Researcher: The target is a pYEATS domain-containing protein from Flavobacteriaceae, possibly just one domain of it. The site spans several beta strands and their neighbouring loops.

Target sequence: MKATRFKINKGFENYNISQSYEYIGDDYWDWAVWIEAKKEDLEKIEFVTYNLHHTFINPVRVIKDRESKFKLETSGWGTFTIYAILTFTNNTIIQLEHELELEYPKKTLKSTKKK

Starting minibinder, 94 residues: QKKRYIPFLNLEKEGDKYKVSMKSYDKDGNDVGDKFKIIKVKSGKDFVELIIEDDDGKKYKYIIEIDADVEKFSNNGDKDKDNSILIIGINIEQ

Structure prediction before any mutation:
């Protein structure tokens, strides 16, 4: 019986998690995460597995869409650490983590200047 | 050619060994975990070797090497560092 081998590494130099968000009211946000890397480095990834907070329906999300940079779009109300597990075509696995940041809209304070 | 699944392995460190469990989800978030089962596990400080059996009785052998630099992570707000869990997706083509 032949064995399939995986190697799990920590690696950050060529790959980062980026995010965006939009507040939609009532302590709720639309948000997204994706893999930021050069096009040639994105081509080495077979798929990305995102591990979300356990309160999400289907908290383990597999994204295969390279054109979107393996983008996950969803919505929620809380912040947490998102884990991205990058599975490469050569069976290397790289773990990334990202602290999700969701901020309320801010009002501009007009009187912060004295002159 | 049949359905493809990506089962997820939970690798929970226990001293110099790993406790391994598996869970599979479909695209709708339903647990389909009886599709594959782990029939043998052997592990050490930096590796997990396992044999998985599908619902047709076909067996697959995996060797997972874990670099010493891999940081552990806790499950969903558990601050106990000794219960670090690494969740990986593996691609099984039937």

Modeller: All structures and effects here come from structure prediction, and real binding may differ. Each variant is compared with the template, the best design up to that point.

Researcher: What does K to Y at binder position 61 do?

Modeller: K61, in the binder's fifth strand, rests against target M1 and A3 and pairs its backbone with T4. The mutation is a predicted gain and enters the template. Y61 makes the same contacts, so they don't explain the gain, though tyrosine generally favors strands.

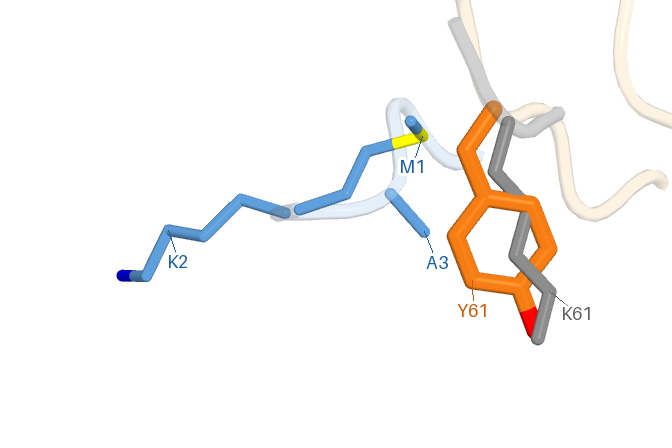
K to Y at position 61 beside target M1, K2 and A3, with the old side chain gray, the new one orange and target residues blue. Dashes in these pictures mark polar contacts in a single prediction; some don't hold up in repeat predictions, and the text doesn't count them.

Researcher: How about Y to L at position 25 with I to A at position 88?

Modeller: Y25, in the second strand, touches target V60, and I88, in the sixth, touches target I85. The pair is expected to hurt badly. L25 has no stable contact, and A88 only grazes target I8, I85 and I93. Shrinking both may leave too little hydrophobic packing in this template.

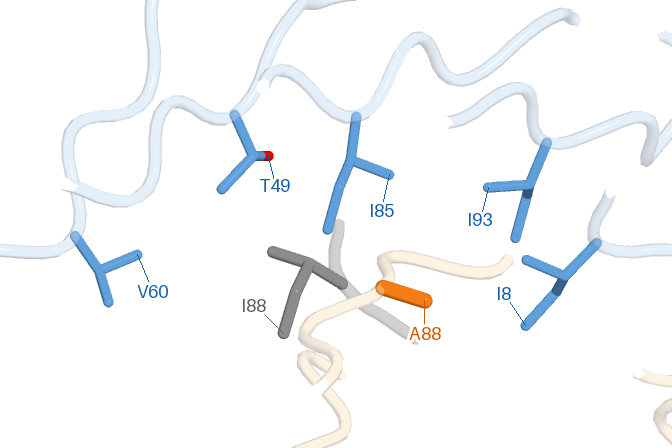
I to A at position 88, with target I8, I85 and I93.

Researcher: And D to Y at position 67 with N to Q at position 91?

Modeller: Both are in loops. D67 bonds backbone to backbone with target I8, while binder N91 currently has no stable contact. This is a predicted loss. Y67 keeps the bond and adds target K7, and Q91 reaches F47. Although binder A68 gains target N9, D69 and V70 lose their hold on target residues 8 to 10, suggesting a disturbed loop.

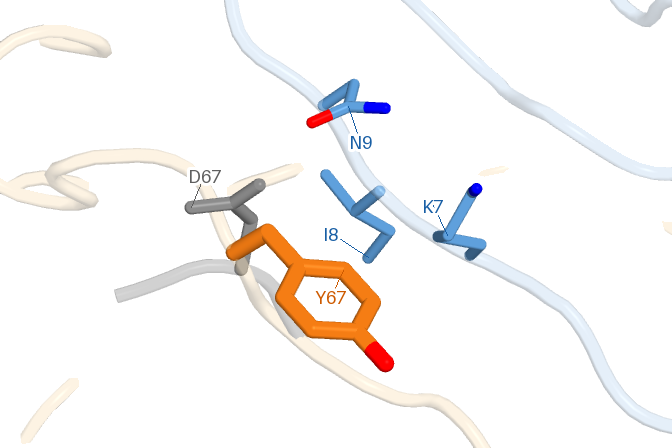
D to Y at position 67, with target K7, I8 and N9.

Researcher: Suppose we take I to A at position 66, D to Q at position 69 and G to N at position 89.

Modeller: I66 grazes target I8, D69 forms a salt bridge with target K10, and G89 lies lightly against target F47, T49 and T87. A large loss is predicted. The binder cannot be placed reliably, so contacts can't identify the cause.

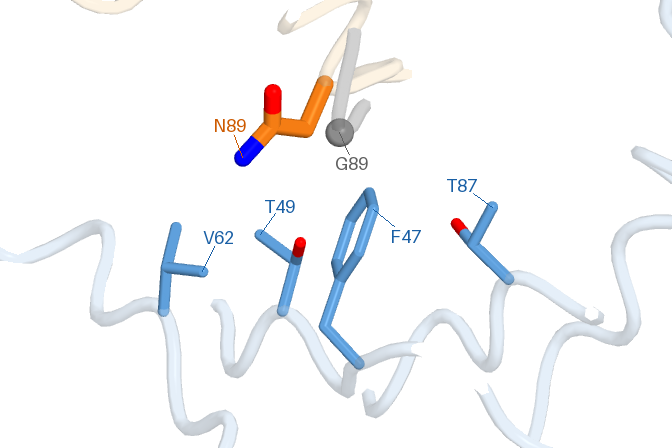
G to N at position 89, with target F47, T49 and T87.

Researcher: What about S to N at position 74 with G to A at position 89?

Modeller: Loop residue S74 touches and hydrogen-bonds to target Y83, and G89 only skims the target. These mutations are expected to help, and both are kept. N74 loosens from Y83, but A89 and binder N91 settle against target F47, and L86 reaches target Q95. Alanine may fill a small gap and steady the strand, though its effect isn't isolated.

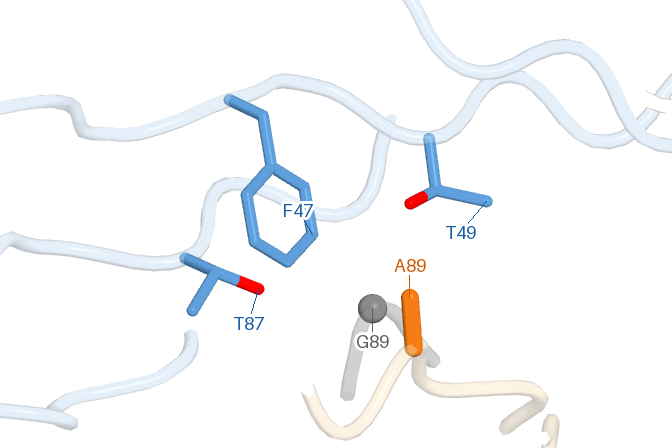
G to A at position 89, with target F47, T49 and T87.

Researcher: What happens with N to K at position 91 alone?

Modeller: Binder N91 now hydrogen-bonds to target E46 and touches F47. Lysine is expected to hurt here. It forms a salt bridge with target E46, touches F6 and hydrogen-bonds to the target's own N91. Those look favorable, leaving the loss unexplained.

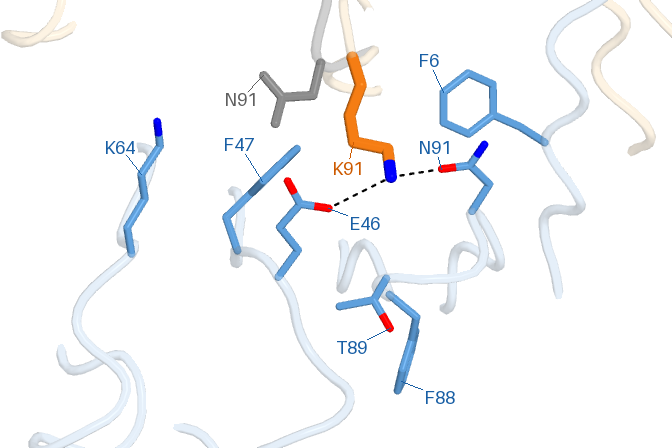
N to K at position 91, with target F6, E46, F47 and N91.

Researcher: Take E to F at position 65, L to N at position 86 and A to V at position 89.

Modeller: E65 pairs its backbone with target F6 and I8, touches K7 and forms a salt bridge with R5. L86 touches target I8 and Q95, and A89 touches F47. The predicted loss is large, and the binder docks differently. F65 has no stable contact, N86 grazes target K2, and V89 moves to target F6, N51, I85 and I93. Removing both a charge pair and a hydrophobic contact may undo the original arrangement.

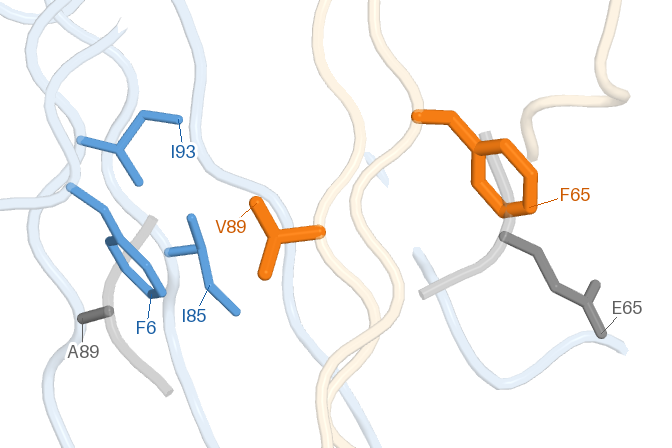
A to V at position 89 and E to F at position 65, with target F6, I85 and I93.

Researcher: What about F to I at position 8?

Modeller: Binder F8, in the first strand, covers target T49, V60 and V62. Alone, this mutation gives a predicted loss. Isoleucine retains only V60, and neighbouring contacts shift, with A89 moving from target F47 to T49. The smaller side chain probably covers less of the patch in this setting.

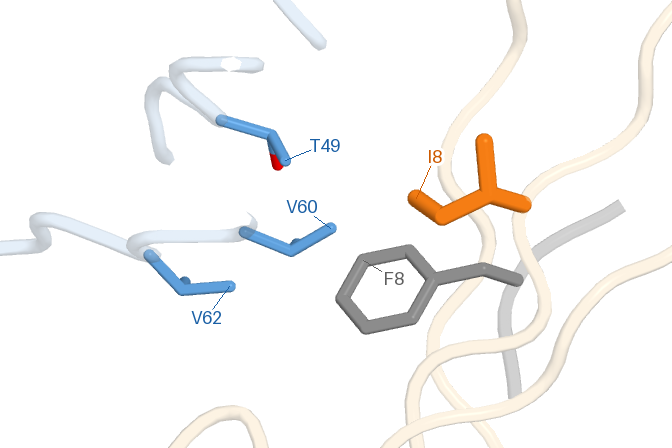
F to I at position 8, with target T49, V60 and V62.

Researcher: And D to Q at position 69 with I to A at position 87?

Modeller: D69 touches target K10, and I87, in the sixth strand, touches target N51. Together the mutations are expected to hurt considerably. Q69 only brushes K10, A87 brushes N51 and I85, and binder L86 loses target Q95. Lost charge, lost bulk or both could be responsible.

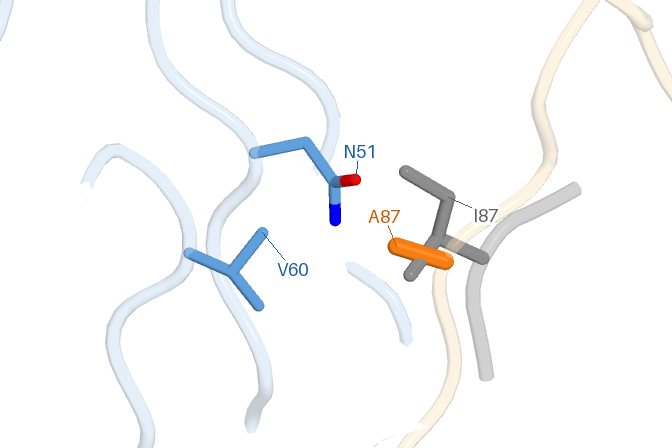
I to A at position 87, with target N51 and V60.

Researcher: How does I to Q at position 63 fare with E to R at position 93?

Modeller: I63 touches target A3 and R5 and pairs its backbone with T4 and F6. Binder E93 sits near the like-charged target E46. The prediction is a loss. Q63 adds a hydrogen bond to R5 and R93 a salt bridge with E46, but binder I6 loses target V62 and binder N91 loses F47. The polar gains may not repay the lost packing.

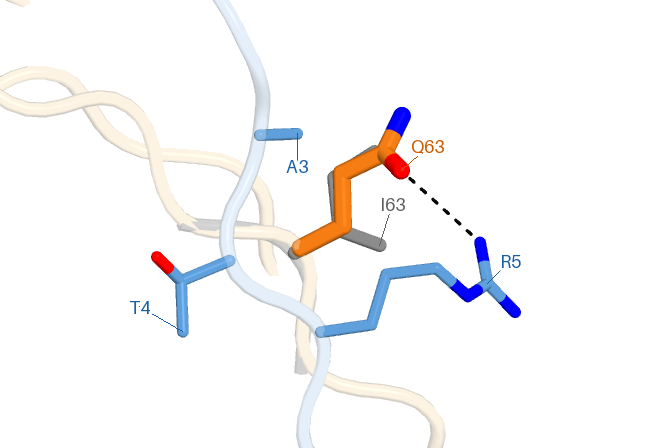
I to Q at position 63, with target A3, T4 and R5.

Researcher: What if we combine F to I at position 8, Y to L at position 25 and N to K at position 91?

Modeller: Binder F8 covers target T49, V60 and V62, Y25 grazes V60, and binder N91 contacts E46 and F47. The combination is a predicted gain and becomes the template. Binder I8 and L25 share V60, while K91 touches target F6 and F47, bridges to E46 and bonds to target N91. Binder K72 also bonds to target Q95. Each mutation appeared in a losing variant, so their value seems to depend on their partners.

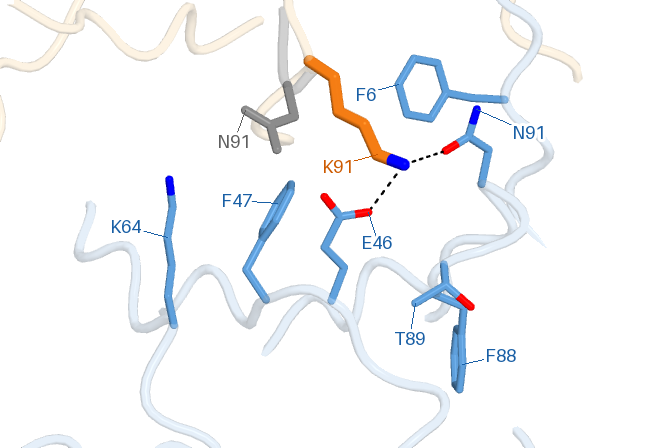
N to K at position 91, with target F6, E46, F47 and N91.

Researcher: Consider K to R at position 23 with K to S at position 72.

Modeller: K23 touches target V60, while K72 has its backbone bond to target Q95 and a salt bridge with E97. This is expected to hurt. Neither replacement holds a stable contact, and binder I66 loses target I8. The lysines' reach or charge may matter, but their shares can't be separated.

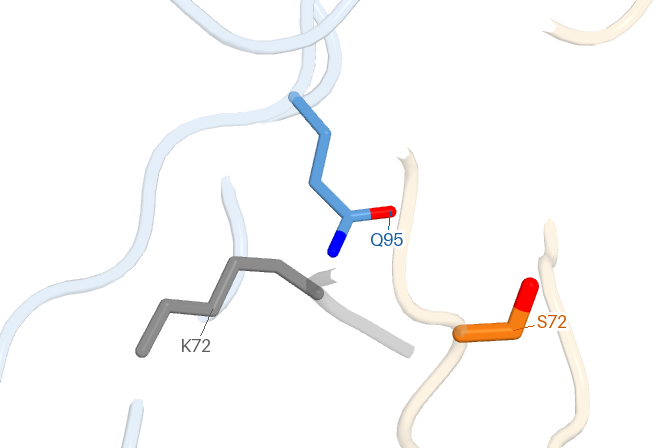
K to S at position 72, with target Q95.

Researcher: What does E to Y at position 65 do?

Modeller: E65 still lies along target F6, K7 and I8 and bridges to R5. A large loss is predicted, with no dependable placement of the binder. As with phenylalanine, a ring replaces an acid beside basic residues, which suggests the negative charge helps align the strands.

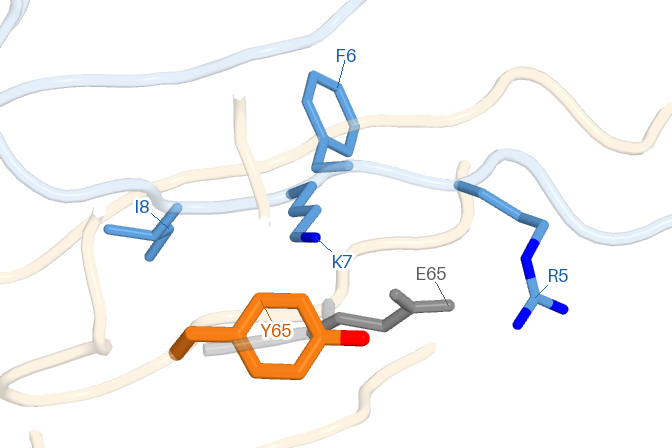
E to Y at position 65, with target R5, F6, K7 and I8.

Researcher: And I to V at position 64?

Modeller: I64 nestles against target F6 and I8. Trimming it brings a predicted loss. Valine touches the same residues, but with one carbon fewer it probably fills the space less well.

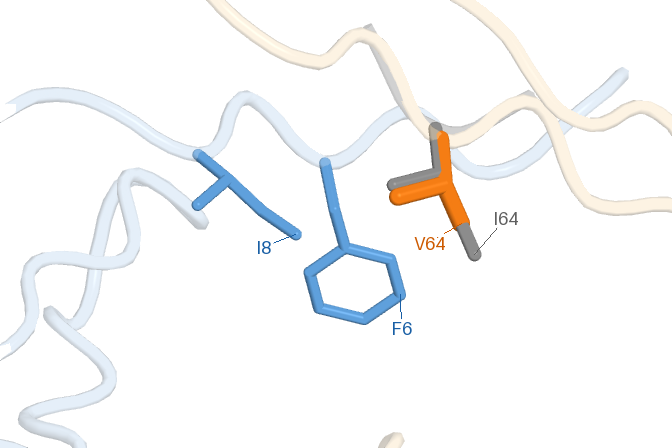
I to V at position 64, with target F6 and I8.

Researcher: How about I to V at position 63, D to V at position 69 and A to G at position 89?

Modeller: I63 touches target A3 and R5, D69 touches K10, and A89 touches F47. The variant is expected to hurt a great deal. V63 keeps its backbone pairing but loses A3, V69 meets K10 without a charge, and G89 trades F47 for a backbone bond to target T87. Several small deficits plausibly add up.

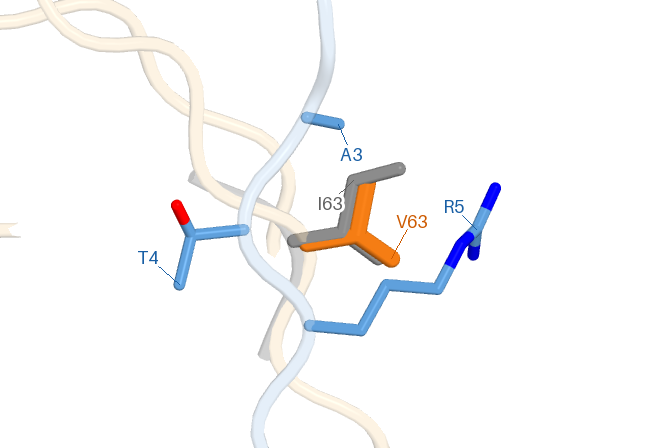
I to V at position 63, with target A3, T4 and R5.

Researcher: What about K to T at position 91?

Modeller: K91 contacts target F6, E46, F47 and N91. Threonine gives a predicted loss and keeps only F47. Binder R4 takes over the salt bridge with E46, but I64 and I66 lose target F6 and I8 respectively. In this template, lysine's length seems useful as well as its charge.

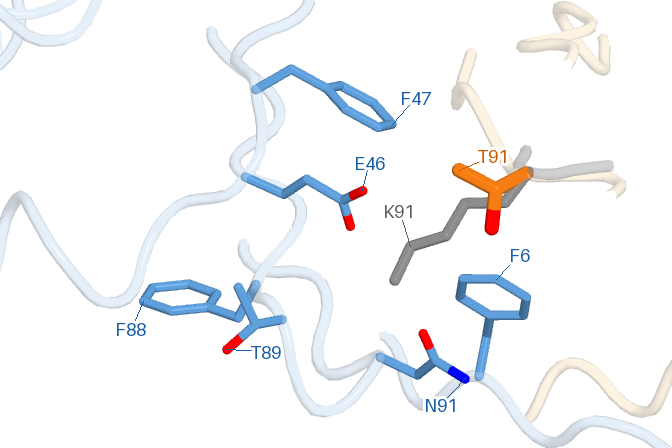
K to T at position 91, with target F6, E46, F47 and N91.

Researcher: And L to F at position 86 with I to A at position 88?

Modeller: L86 touches target I8, and I88 touches target I93. The pair is expected to help and is kept. F86 spans target I8, I85 and I93, and A88 touches I85. Binder I87 and A89 gain backbone hydrogen bonds to target N51 and T49, although K72 loses its bonds to Q95 and E97. The ring may fill space that alanine frees, which would explain why A88 fared differently beside L86.

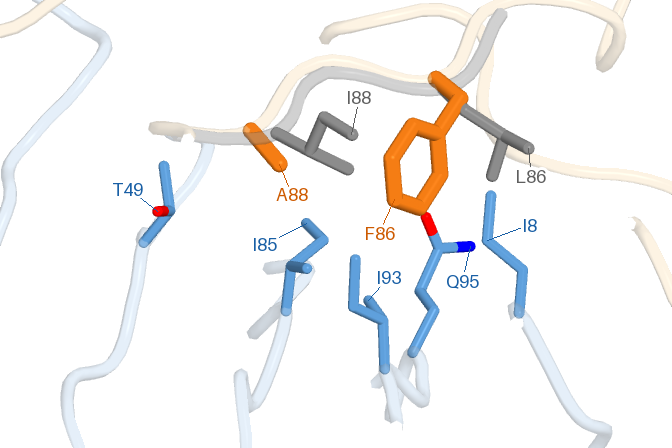
L to F at position 86 and I to A at position 88, with target I8, I85 and I93.

Researcher: Which design is best overall?

Modeller: That variant, a large predicted gain over the start, with a confidently modelled interface. It carries I8, L25, Y61, N74, F86, A88, A89 and K91.

Final sequence: QKKRYIPILNLEKEGDKYKVSMKSLDKDGNDVGDKFKIIKVKSGKDFVELIIEDDDGKKYYYIIEIDADVEKFNNNGDKDKDNSIFIAAIKIEQ

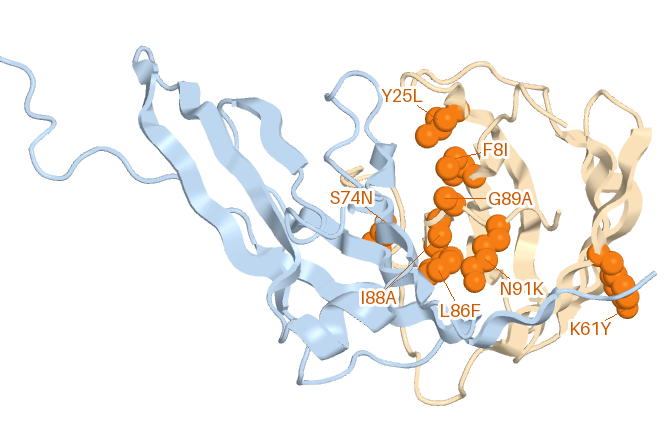
The final complex, target pale blue and binder pale orange, with side chains that differ from the start as orange spheres.

Researcher: What does this target want from a binder?

Modeller: The predictions favor a strand, binder positions 61 to 67, paired with target T4, F6 and I8. It does best with tyrosine at 61, isoleucine at 63 and 64, and glutamate at 65. In the next strand, they favor an aromatic at 86 with alanine at 88 against the target's isoleucines, isoleucine at 87, and alanine at 89 against F47. Lysine at 91 suits target E46 when binder I8 and L25 accompany it.

They disfavor aromatics at 65 and a shorter side chain at 64. Variants lacking the acid at 69 also fare poorly, though always with other mutations present. An added salt bridge alone does not ensure a predicted gain, and neighbouring side chains are best judged together.